The target is NAD(P)H-dependent oxidoreductase subunit E, a bacterial protein.

Target sequence, possibly a single domain: MHQMKNLEEFSIVPKGRHLIKVCLGTACYVRGSKNILKRLTDDFDLEPGQTTPDRRFSLETVRCLGACGLAPAVVVDADTHGGVRPNKLGDILAKYE

Starting antibody Fv, with VH and VL each numbered sequentially: VH: EVKLVESGGGLVQPGGSLKLSCAASGIDLSEYHMSWVRQTPEKRLEWVAYISYDGSKKYYPDTVKGRFTISRDNAKNSLYLQMSSLRSEDTAMYYCARVAMDPGGMGPMKVWGAGTTVTVSS VL: DIQMTQSPSSLSASLGGKVTITCKASQDIKKYLAWYQHKPGKGPRLLIQYSNALRPDIPSRFTGSGSGRDYSFSISNLEPEDIAIYYCLQTYILLTFGGGTQLEIK

Computed backbone of the complex, before any changes:
């Protein structure tokens, strides 16, 4: 029996245990989201839409997180982190095993 | 293209001093922790110094503590290793390396230079 | 001071075969362990970080595993290009390399 609504059976890219969302809204981008994305690429070779090989993190970008006053904002799972600097990103992500 | 170039190696007598330099291009060193690692003639790898991105934290193994000093000049995009009281066992190829983020740990070295040779001999 | 004991110091294996290298830490290093390949005339190449996270440019025949104090690294389907010295590195507290393993293909 073939079920068309079970899209998980057709996925070839596994999702990570934790989802990182980085805001690309104009305010966040100007204030540092570009540098956050660059650090994830440089150190994890992790680009938007990808998952780390150990399946710990997946990365997505979003247009707005509703937290532009906290720019640059990074959301991991359901947790909002504001004022994120690239060289502090490791301490934040260490909380997510 | 990211490139790290070490210089300043050479022949020095025991008890002498030498300062190694590492010039970076294609990367802004002020964003990264950095390390020096050496390979001995016996082909062992030994970590010898680590410096945080802003220079506020420096770490050394006991084998070189008190004799080696790591420093950085972010305006010149450069890393340094001042070595003093050199011994024959300090003879090695010395590599400059960029540390990669590994959340919760100090991180491995991802980008390496080609190395500069230090020979400590009478 | 975290000590790293890497075994074996050398090994020889046939093309297409599989080899396993181990590293044991003197204390729990919380999976902060990396594996390097080092060939003459080149800088070391990072293969695996965080015990089992393979770098994207590294073939999947390279694998890592382990936790606590005990870690393993394996190469399957051995190729001539795999001749090298392999090292583990703990990065939990300071940095400590294992003693290295010379791989030969017979």
């Amino acid at each position: 029996m073939h079920q068309m609504k079970n899209l998980e059976e057709f996925s070839i890219v596994p999702k990570g245990r934790h989802l990182i969302k980085v805001c690309l809204g104009t305010a966040c981008y100007v204030r540092g989201s570009k540098n956050i994305l660059k650090r994830l690429t440089d150190d994890f070779d992790l680009e938007p839409g990808q998952t780390t090989p150990d399946r710990r993190f997946s990365l997505e970008t979003v247009r707005c997180l509703g937290a532009c006053g906290l720019a640059p904002a990074v959301v991991v799972d359901a947790d909002t982190h504001g004022g994120v600097r690239p060289n502090k990103l490791g301490d934040i992500l260490a909380k997510y095993e | 293209e990211v490139k790290l170039v070490e210089s300043g190696g050479g022949l020095v007598q025991p008890g002498g001093s030498l300062k190694l330099s590492c010039a970076a291009s294609g990367i802004d060193l002020s964003e990264y922790h950095m390390s020096w690692v050496r390979q001995t003639p016996e082909k062992r790898l030994e970590w010898v110094a680590y410096i945080s991105y802003d220079g506020s934290k420096k770490y050394y193994p006991d084998t070189v503590k008190g004799r080696f000093t790591i420093s950085r000049d972010n305006a010149k995009n450069s890393l340094y290793l001042q070595m003093s009281s050199l011994r024959s066992e300090d003879t090695a190829m010395y590599y400059c390396a960029r540390v990669a983020m590994d959340p919760g740990g100090m991180g491995p070295m991802k980008v390496w230079g080609a190395g500069t040779t230090v020979t400590v001999s009478s | 001071d975290i000590q790293m004991t890497q075994s074996p110091s050398s090994l020889s294996a046939s093309l297409g075969g599989k080899v396993t290298i181990t590293c044991k830490a003197s204390q729990d290093i919380k999976k902060y362990l990396a594996w390097y390949q080092h060939k003459p005339g080149k800088g070391p190449r990072l293969l695996i970080q965080y015990s089992n996270a393979l770098r994207p440019d590294i073939p999947s025949r390279f694998t890592g595993s382990g936790s606590g104090r005990d870690y393993s690294f394996s190469i399957s389907n051995l190729e001539p290009e795999d001749i090298a010295i392999y090292y583990c590195l703990q990065t939990y507290i300071l940095l400590t390399f294992g003693g290295g393993t010379q791989l030969e293909i017979k």

Every structure and binding effect here is computed, reflecting a prediction of the interface and not a measurement.

The first design is VH K110R, in CDR-H3. Lys110 forms a salt bridge with the target's Asp45 and a hydrogen bond to the backbone of its Asp42. With the swap, predicted affinity falls, and the antibody cannot be placed with confidence. Arginine keeps the charge, so its broader, flatter tip may be what fits poorly. The starting Fv remains the parent, the best design so far.

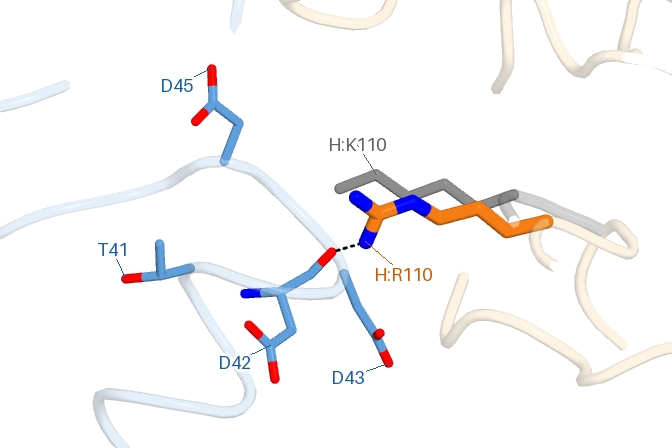
VH K110R near the target's Asp42, Asp43 and Asp45, with the old side chain gray, the new one orange and target residues blue. In every panel, a dashed line is a polar contact in that particular model; a bond that most other predictions lack is treated as absent in the text.

Next is VH Y53K + G104L. Tyr53, in CDR-H2, rests against the target's Asn87, while Gly104, in CDR-H3, grazes its Gly90 and Ala94. This design is predicted to bind far worse, with no reliable pose. Losing an aromatic ring could hurt, as could adding bulk beside a target helix, but the pair cannot tell us which.

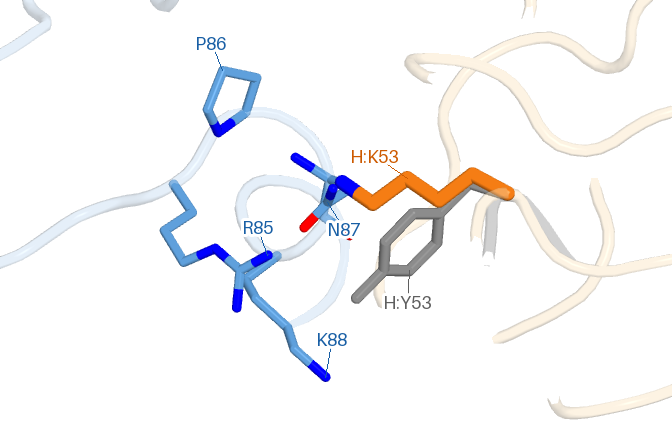
VH Y53K laid onto the parent's pose, near target residues Arg85 to Lys88.

Now take VH E31Q + A100G. The backbone of Glu31, in CDR-H1, hydrogen-bonds to the target's Arg39, and Ala100, in CDR-H3, lies against its Asp43. The modelled interface deteriorates, and the placement becomes uncertain. One swap removes a negative charge near an arginine, and the other removes a methyl group and may loosen the loop. Either could be responsible.

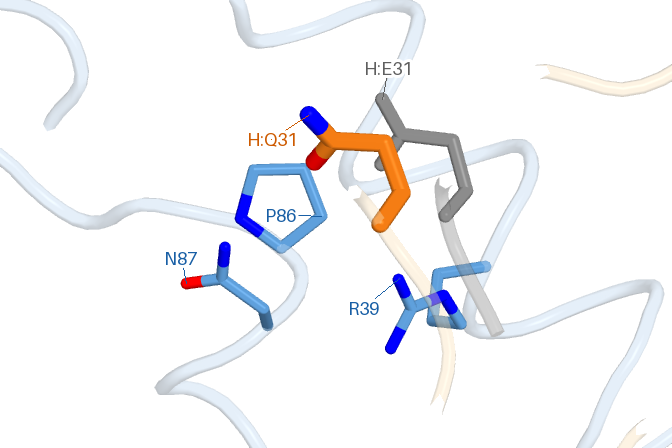
VH E31Q with the target's Arg39, Pro86 and Asn87.

VH M101N + G104M changes CDR-H3 in two places. Met101 lies against the target's Asp43, Phe44, Leu89 and Gly90, with a backbone hydrogen bond to Asp43, and Gly104 skims the helix at Gly90 and Ala94. Predicted affinity falls sharply. There is no dependable pose to inspect, but asparagine may be too short, or methionine too large for the glycine's place.

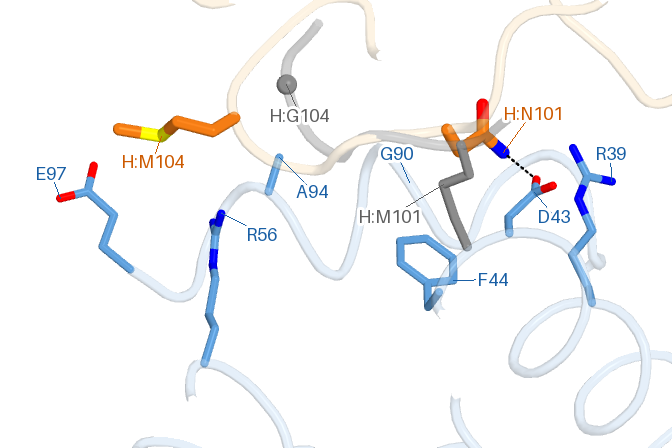
VH M101N + G104M with target residues including Asp43, Phe44, Gly90 and Ala94.

Then comes VH R98T + VL P56L. VH Arg98 makes a salt bridge with the target's Asp43 and a hydrogen bond to its Asp42 backbone. VL Pro56, in CDR-L2, leans on the target's Asp45. Predicted affinity is about unchanged. VH Thr98 holds no lasting contact, while VL Leu56 keeps the packing and adds a backbone hydrogen bond to Asp45. A loss and a gain may cancel, or neither may matter much. We keep the parent.

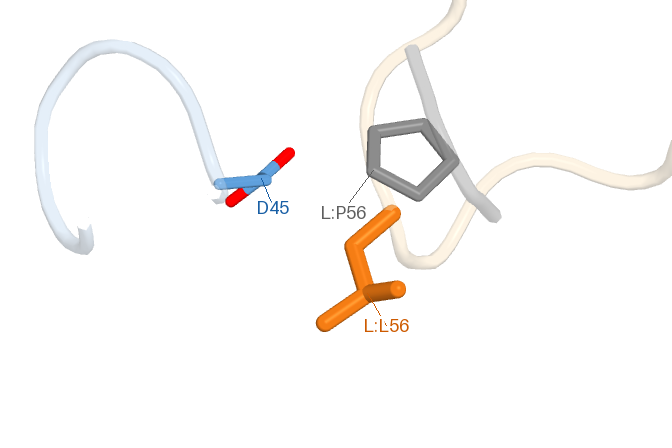
VL P56L beside the target's Asp45.

Here is VH G104L by itself, replacing the glycine that brushes the target's Gly90 and Ala94. It is predicted to bind much more weakly, and no trustworthy pose emerges. This swap alone could account for the earlier result with VH Y53K. Since methionine here also accompanied a large drop, the loop probably lacks room for a bulky side chain or needs a backbone shape that glycine allows.

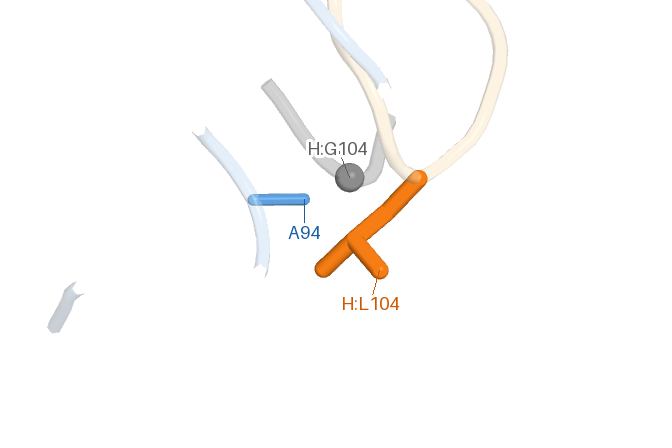
VH G104L laid onto the parent's pose, beside the target's Ala94.

VH Y32F removes a hydroxyl from CDR-H1, where Tyr32 lies against the target's Arg39 and hydrogen-bonds to its Asp42. Predicted affinity rises. Phe32 keeps the Arg39 contact and gives up the hydrogen bond, so the contacts alone do not explain the gain. Perhaps that bond never repaid the cost of taking the hydroxyl out of water. This design becomes the parent.

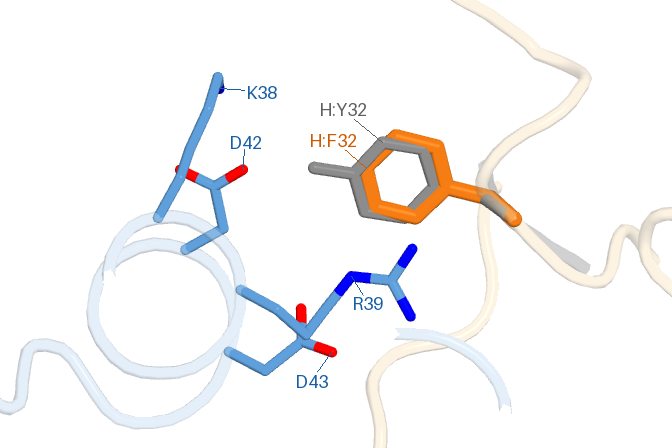
VH Y32F with the target's Lys38, Arg39, Asp42 and Asp43.

On that background we have VH F32I + P103F. Phe32 sits against the target's Arg39, and Pro103 nestles among its Phe44, Gly90, Leu93 and Ala94. The modelled interface deteriorates badly, leaving the pose unresolved. Isoleucine has no flat face to offer the arginine, and phenylalanine is much larger than proline without its backbone restraint. Both are plausible causes.

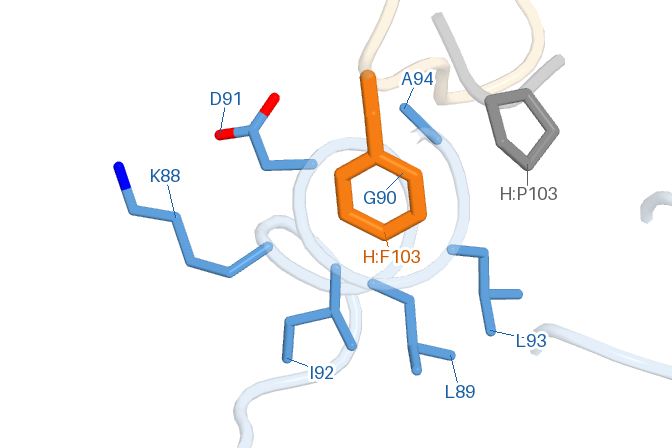
VH P103F laid onto the parent's pose, beside target residues Lys88 to Ala94.

In VH A100Y + P103A, the swaps replace the alanine touching the target's Asp43 and the proline on the nonpolar patch around its Phe44 and Leu93. The design is predicted to bind far worse and has no convincing placement. Tyrosine may crowd a tight spot, or the loop may need the proline ring for shape and packing.

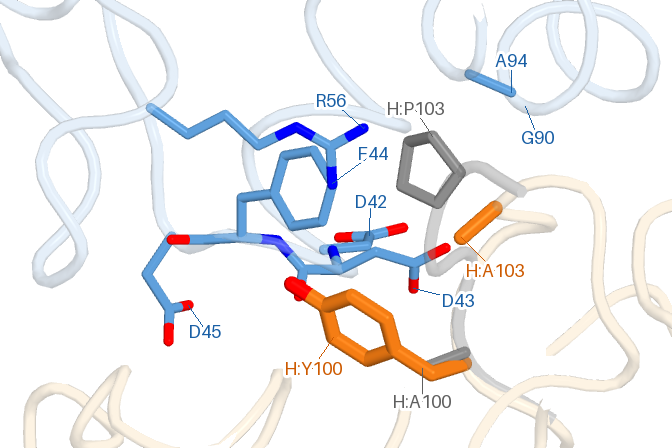
VH A100Y + P103A laid onto the parent's pose, near target residues including Asp43, Phe44, Gly90 and Ala94.

VH S30E + VL L54F takes us to the rim. VH Ser30 has no regular contact with the target, and VL Leu54 only grazes its Pro53. The pair is predicted to bind more tightly. VH Glu30 now brushes the target's Asn87, and VL Phe54 lightly touches its Asp45 and Pro53. Such faint contacts neither explain the gain nor favor one swap over the other. Both go into the new parent.

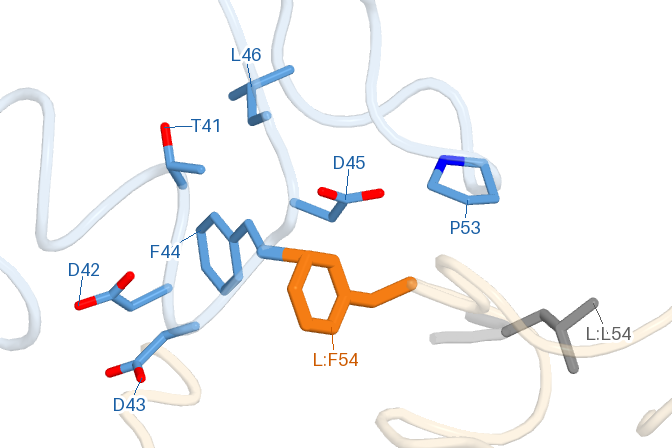
VL L54F, with the old binder laid onto the new pose, near the target's Thr41 to Leu46 and Pro53.

Next, VL A53S alters a CDR-L2 alanine that in this parent just reaches the target's Pro53. It is predicted to bind about as well as before. Serine makes the same glancing contact, its hydroxyl apparently finding no partner, and the parent stands.

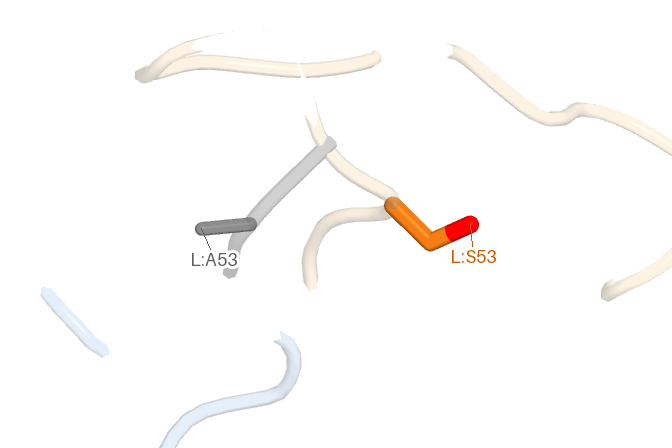
VL A53S, with the old binder laid onto the new pose and no target residue close enough to draw.

Consider VH F32I + VL R55Y. VH Phe32 covers the target's Arg39. VL Arg55 began with a salt bridge to the target's Asp45 but has no stable contact in this parent. Predicted affinity falls steeply, and the pose is uncertain. Both designs carrying VH Ile32 have dropped a long way, which suggests the ring matters, although that swap has not been seen alone.

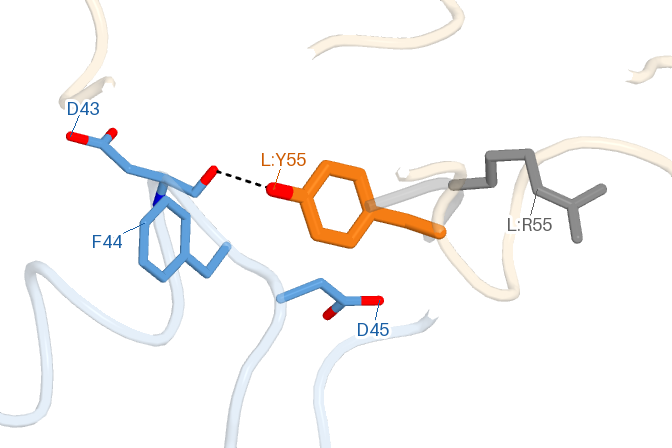
VL R55Y with the target's Asp43, Phe44 and Asp45.

VH M101Q replaces the methionine lying against the target's Asp43, Phe44, Leu89 and Gly90, whose backbone bonds to Asp43. The modelled interface improves. Gln101 keeps that backbone bond, packs against Asp43, Phe44 and Asn87, and adds hydrogen bonds to Asp43 and to the backbone of Pro86, Leu89 and Gly90. Nearby, VH Pro103 trades the target's Ala94 for its Arg56 and Phe57. VH Lys110 regains its salt bridge to the target's Asp45, while VL Pro56 slips off that residue.

The likely lesson is that this greasy-looking pocket also offers backbone partners. Glutamine has about methionine's reach, with an amide to engage them. The shorter asparagine may miss them, though its result is clouded by VH G104M. We carry VH Gln101 forward.

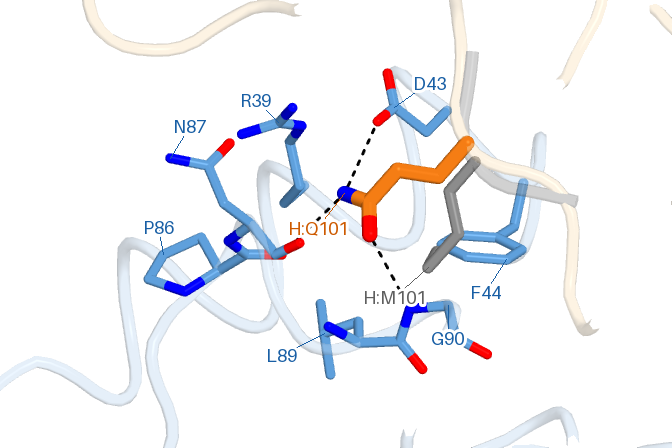
VH M101Q with target residues including Asp43, Phe44, Pro86, Asn87, Leu89 and Gly90.

Now for VH P103T + VL R55Y. VH Pro103 contacts the target's Phe44, Arg56, Phe57 and Leu93, with a backbone hydrogen bond to Arg56, while VL Arg55 skims its Asp45. This design is predicted to bind worse. VH Thr103 reaches only Leu93 and Ala94, and VL Tyr55 brushes Asp45 and Pro53. Contacts gained by VH Arg98, VL Ala53 and VL Pro56 evidently do not compensate. Lost proline packing would fit the other results at VH 103, but each involves a second swap.

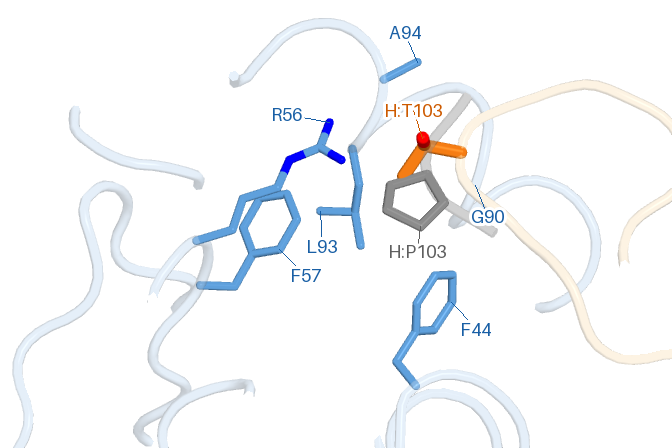
VH P103T with the target's Phe44, Arg56, Phe57, Gly90, Leu93 and Ala94.

VH D102S + VL K31I removes a charge from each chain. VH Asp102 lightly touches the target's Phe44 and Gly90, and VL Lys31, in CDR-L1, has no settled contact. Predicted affinity rises. VH Ser102 remains a light contact, while VL Ile31 packs against the target's Pro53 and Asp54. VL Tyr50 gains contact with Phe44 and Pro53, and VH Tyr53 bonds to the target's Lys88, although VH Gln101 loses its side-chain bond to Asp43. Added nonpolar packing may help, as may removing an acid from beside Phe44. The credit belongs to the pair, which becomes the parent.

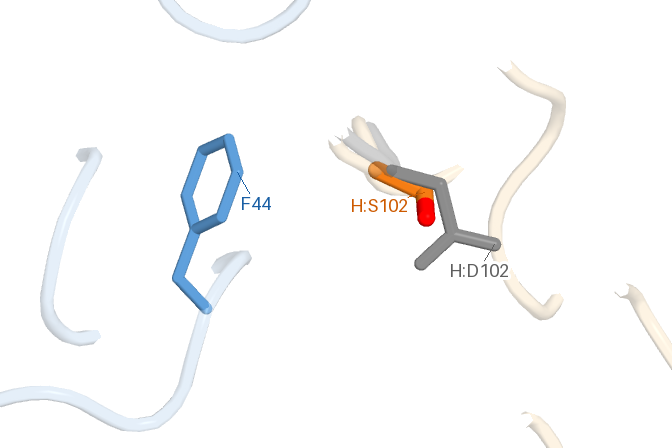
VH D102S beside the target's Phe44.

VL A53S returns on this background, where the alanine grazes the target's Asp45 and Pro53. Predicted affinity holds roughly steady. This time serine touches Asp45 and hydrogen-bonds to it, but a bond at the rim may be worth little more than the bonds to water it replaces. The alanine stays.

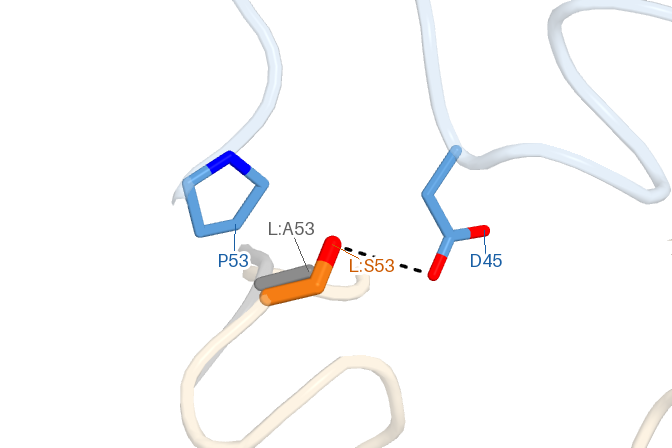
VL A53S with the target's Asp45 and Pro53.

Then we have VH E31K + VL P56L. VH Glu31 bonds through its backbone to the target's Arg39, and VL Pro56 now only skirts its Glu47. The design is predicted to bind far more weakly, with no reliable placement. VL Leu56 appeared earlier without a net loss, so suspicion falls on putting a positive charge near Arg39. That fits the drop with VH E31Q + A100G, but neither design isolates the effect.

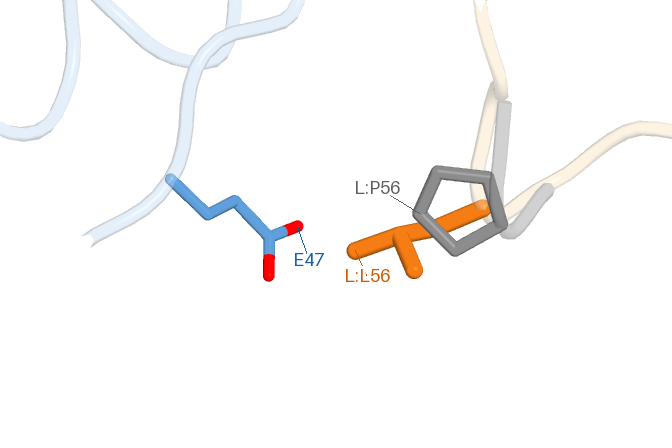
VL P56L laid onto the parent's pose, beside the target's Glu47.

The best design overall therefore carries VH S30E + Y32F + M101Q + D102S and VL K31I + L54F. It is predicted to bind far better than the starting Fv, with moderate confidence in the modelled interface.

Its sequence is: VH: EVKLVESGGGLVQPGGSLKLSCAASGIDLEEFHMSWVRQTPEKRLEWVAYISYDGSKKYYPDTVKGRFTISRDNAKNSLYLQMSSLRSEDTAMYYCARVAQSPGGMGPMKVWGAGTTVTVSS VL: DIQMTQSPSSLSASLGGKVTITCKASQDIKIYLAWYQHKPGKGPRLLIQYSNAFRPDIPSRFTGSGSGRDYSFSISNLEPEDIAIYYCLQTYILLTFGGGTQLEIK

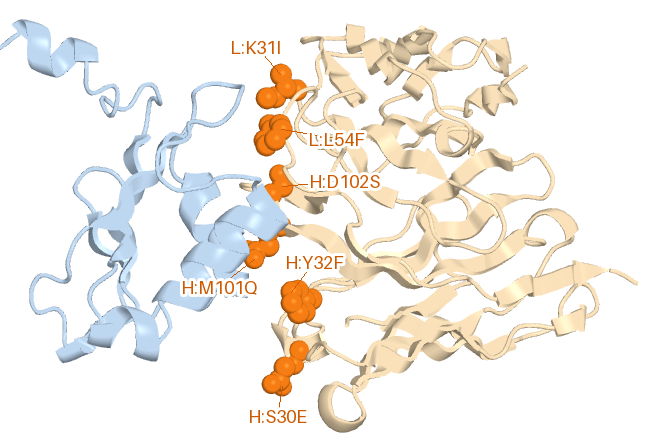
The final complex, with the target pale blue, the binder pale orange and side chains that differ from the start as orange spheres.

So what does this target want? At the center, the predictions favor glutamine at VH 101, long and polar enough to bond to the target's backbone at Pro86, Leu89 and Gly90. They favor phenylalanine at VH 32 against the target's Arg39, and lysine over arginine at VH 110 beside its Asp42. VH Arg98 and VL Arg55 complement the target's Asp43 and Asp45, though Arg98 may be dispensable.

Paired swaps give softer support for a compact proline at VH 103 on the target's Phe44, Phe57 and Leu93, a small alanine at VH 100, and an acid at VH 31. The same caution applies to serine at VH 102 and isoleucine at VL 31, which joins VL Tyr50 around the target's Pro53.

The predictions argue most clearly against bulk in place of VH Gly104, and more tentatively against losing the ring at VH 32 or putting a positive charge at VH 31. They also give little reason to add hydrogen bonds for their own sake: the new one at VL 53 leaves predicted affinity about level, and the modelled interface improves when the one at VH 32 is removed.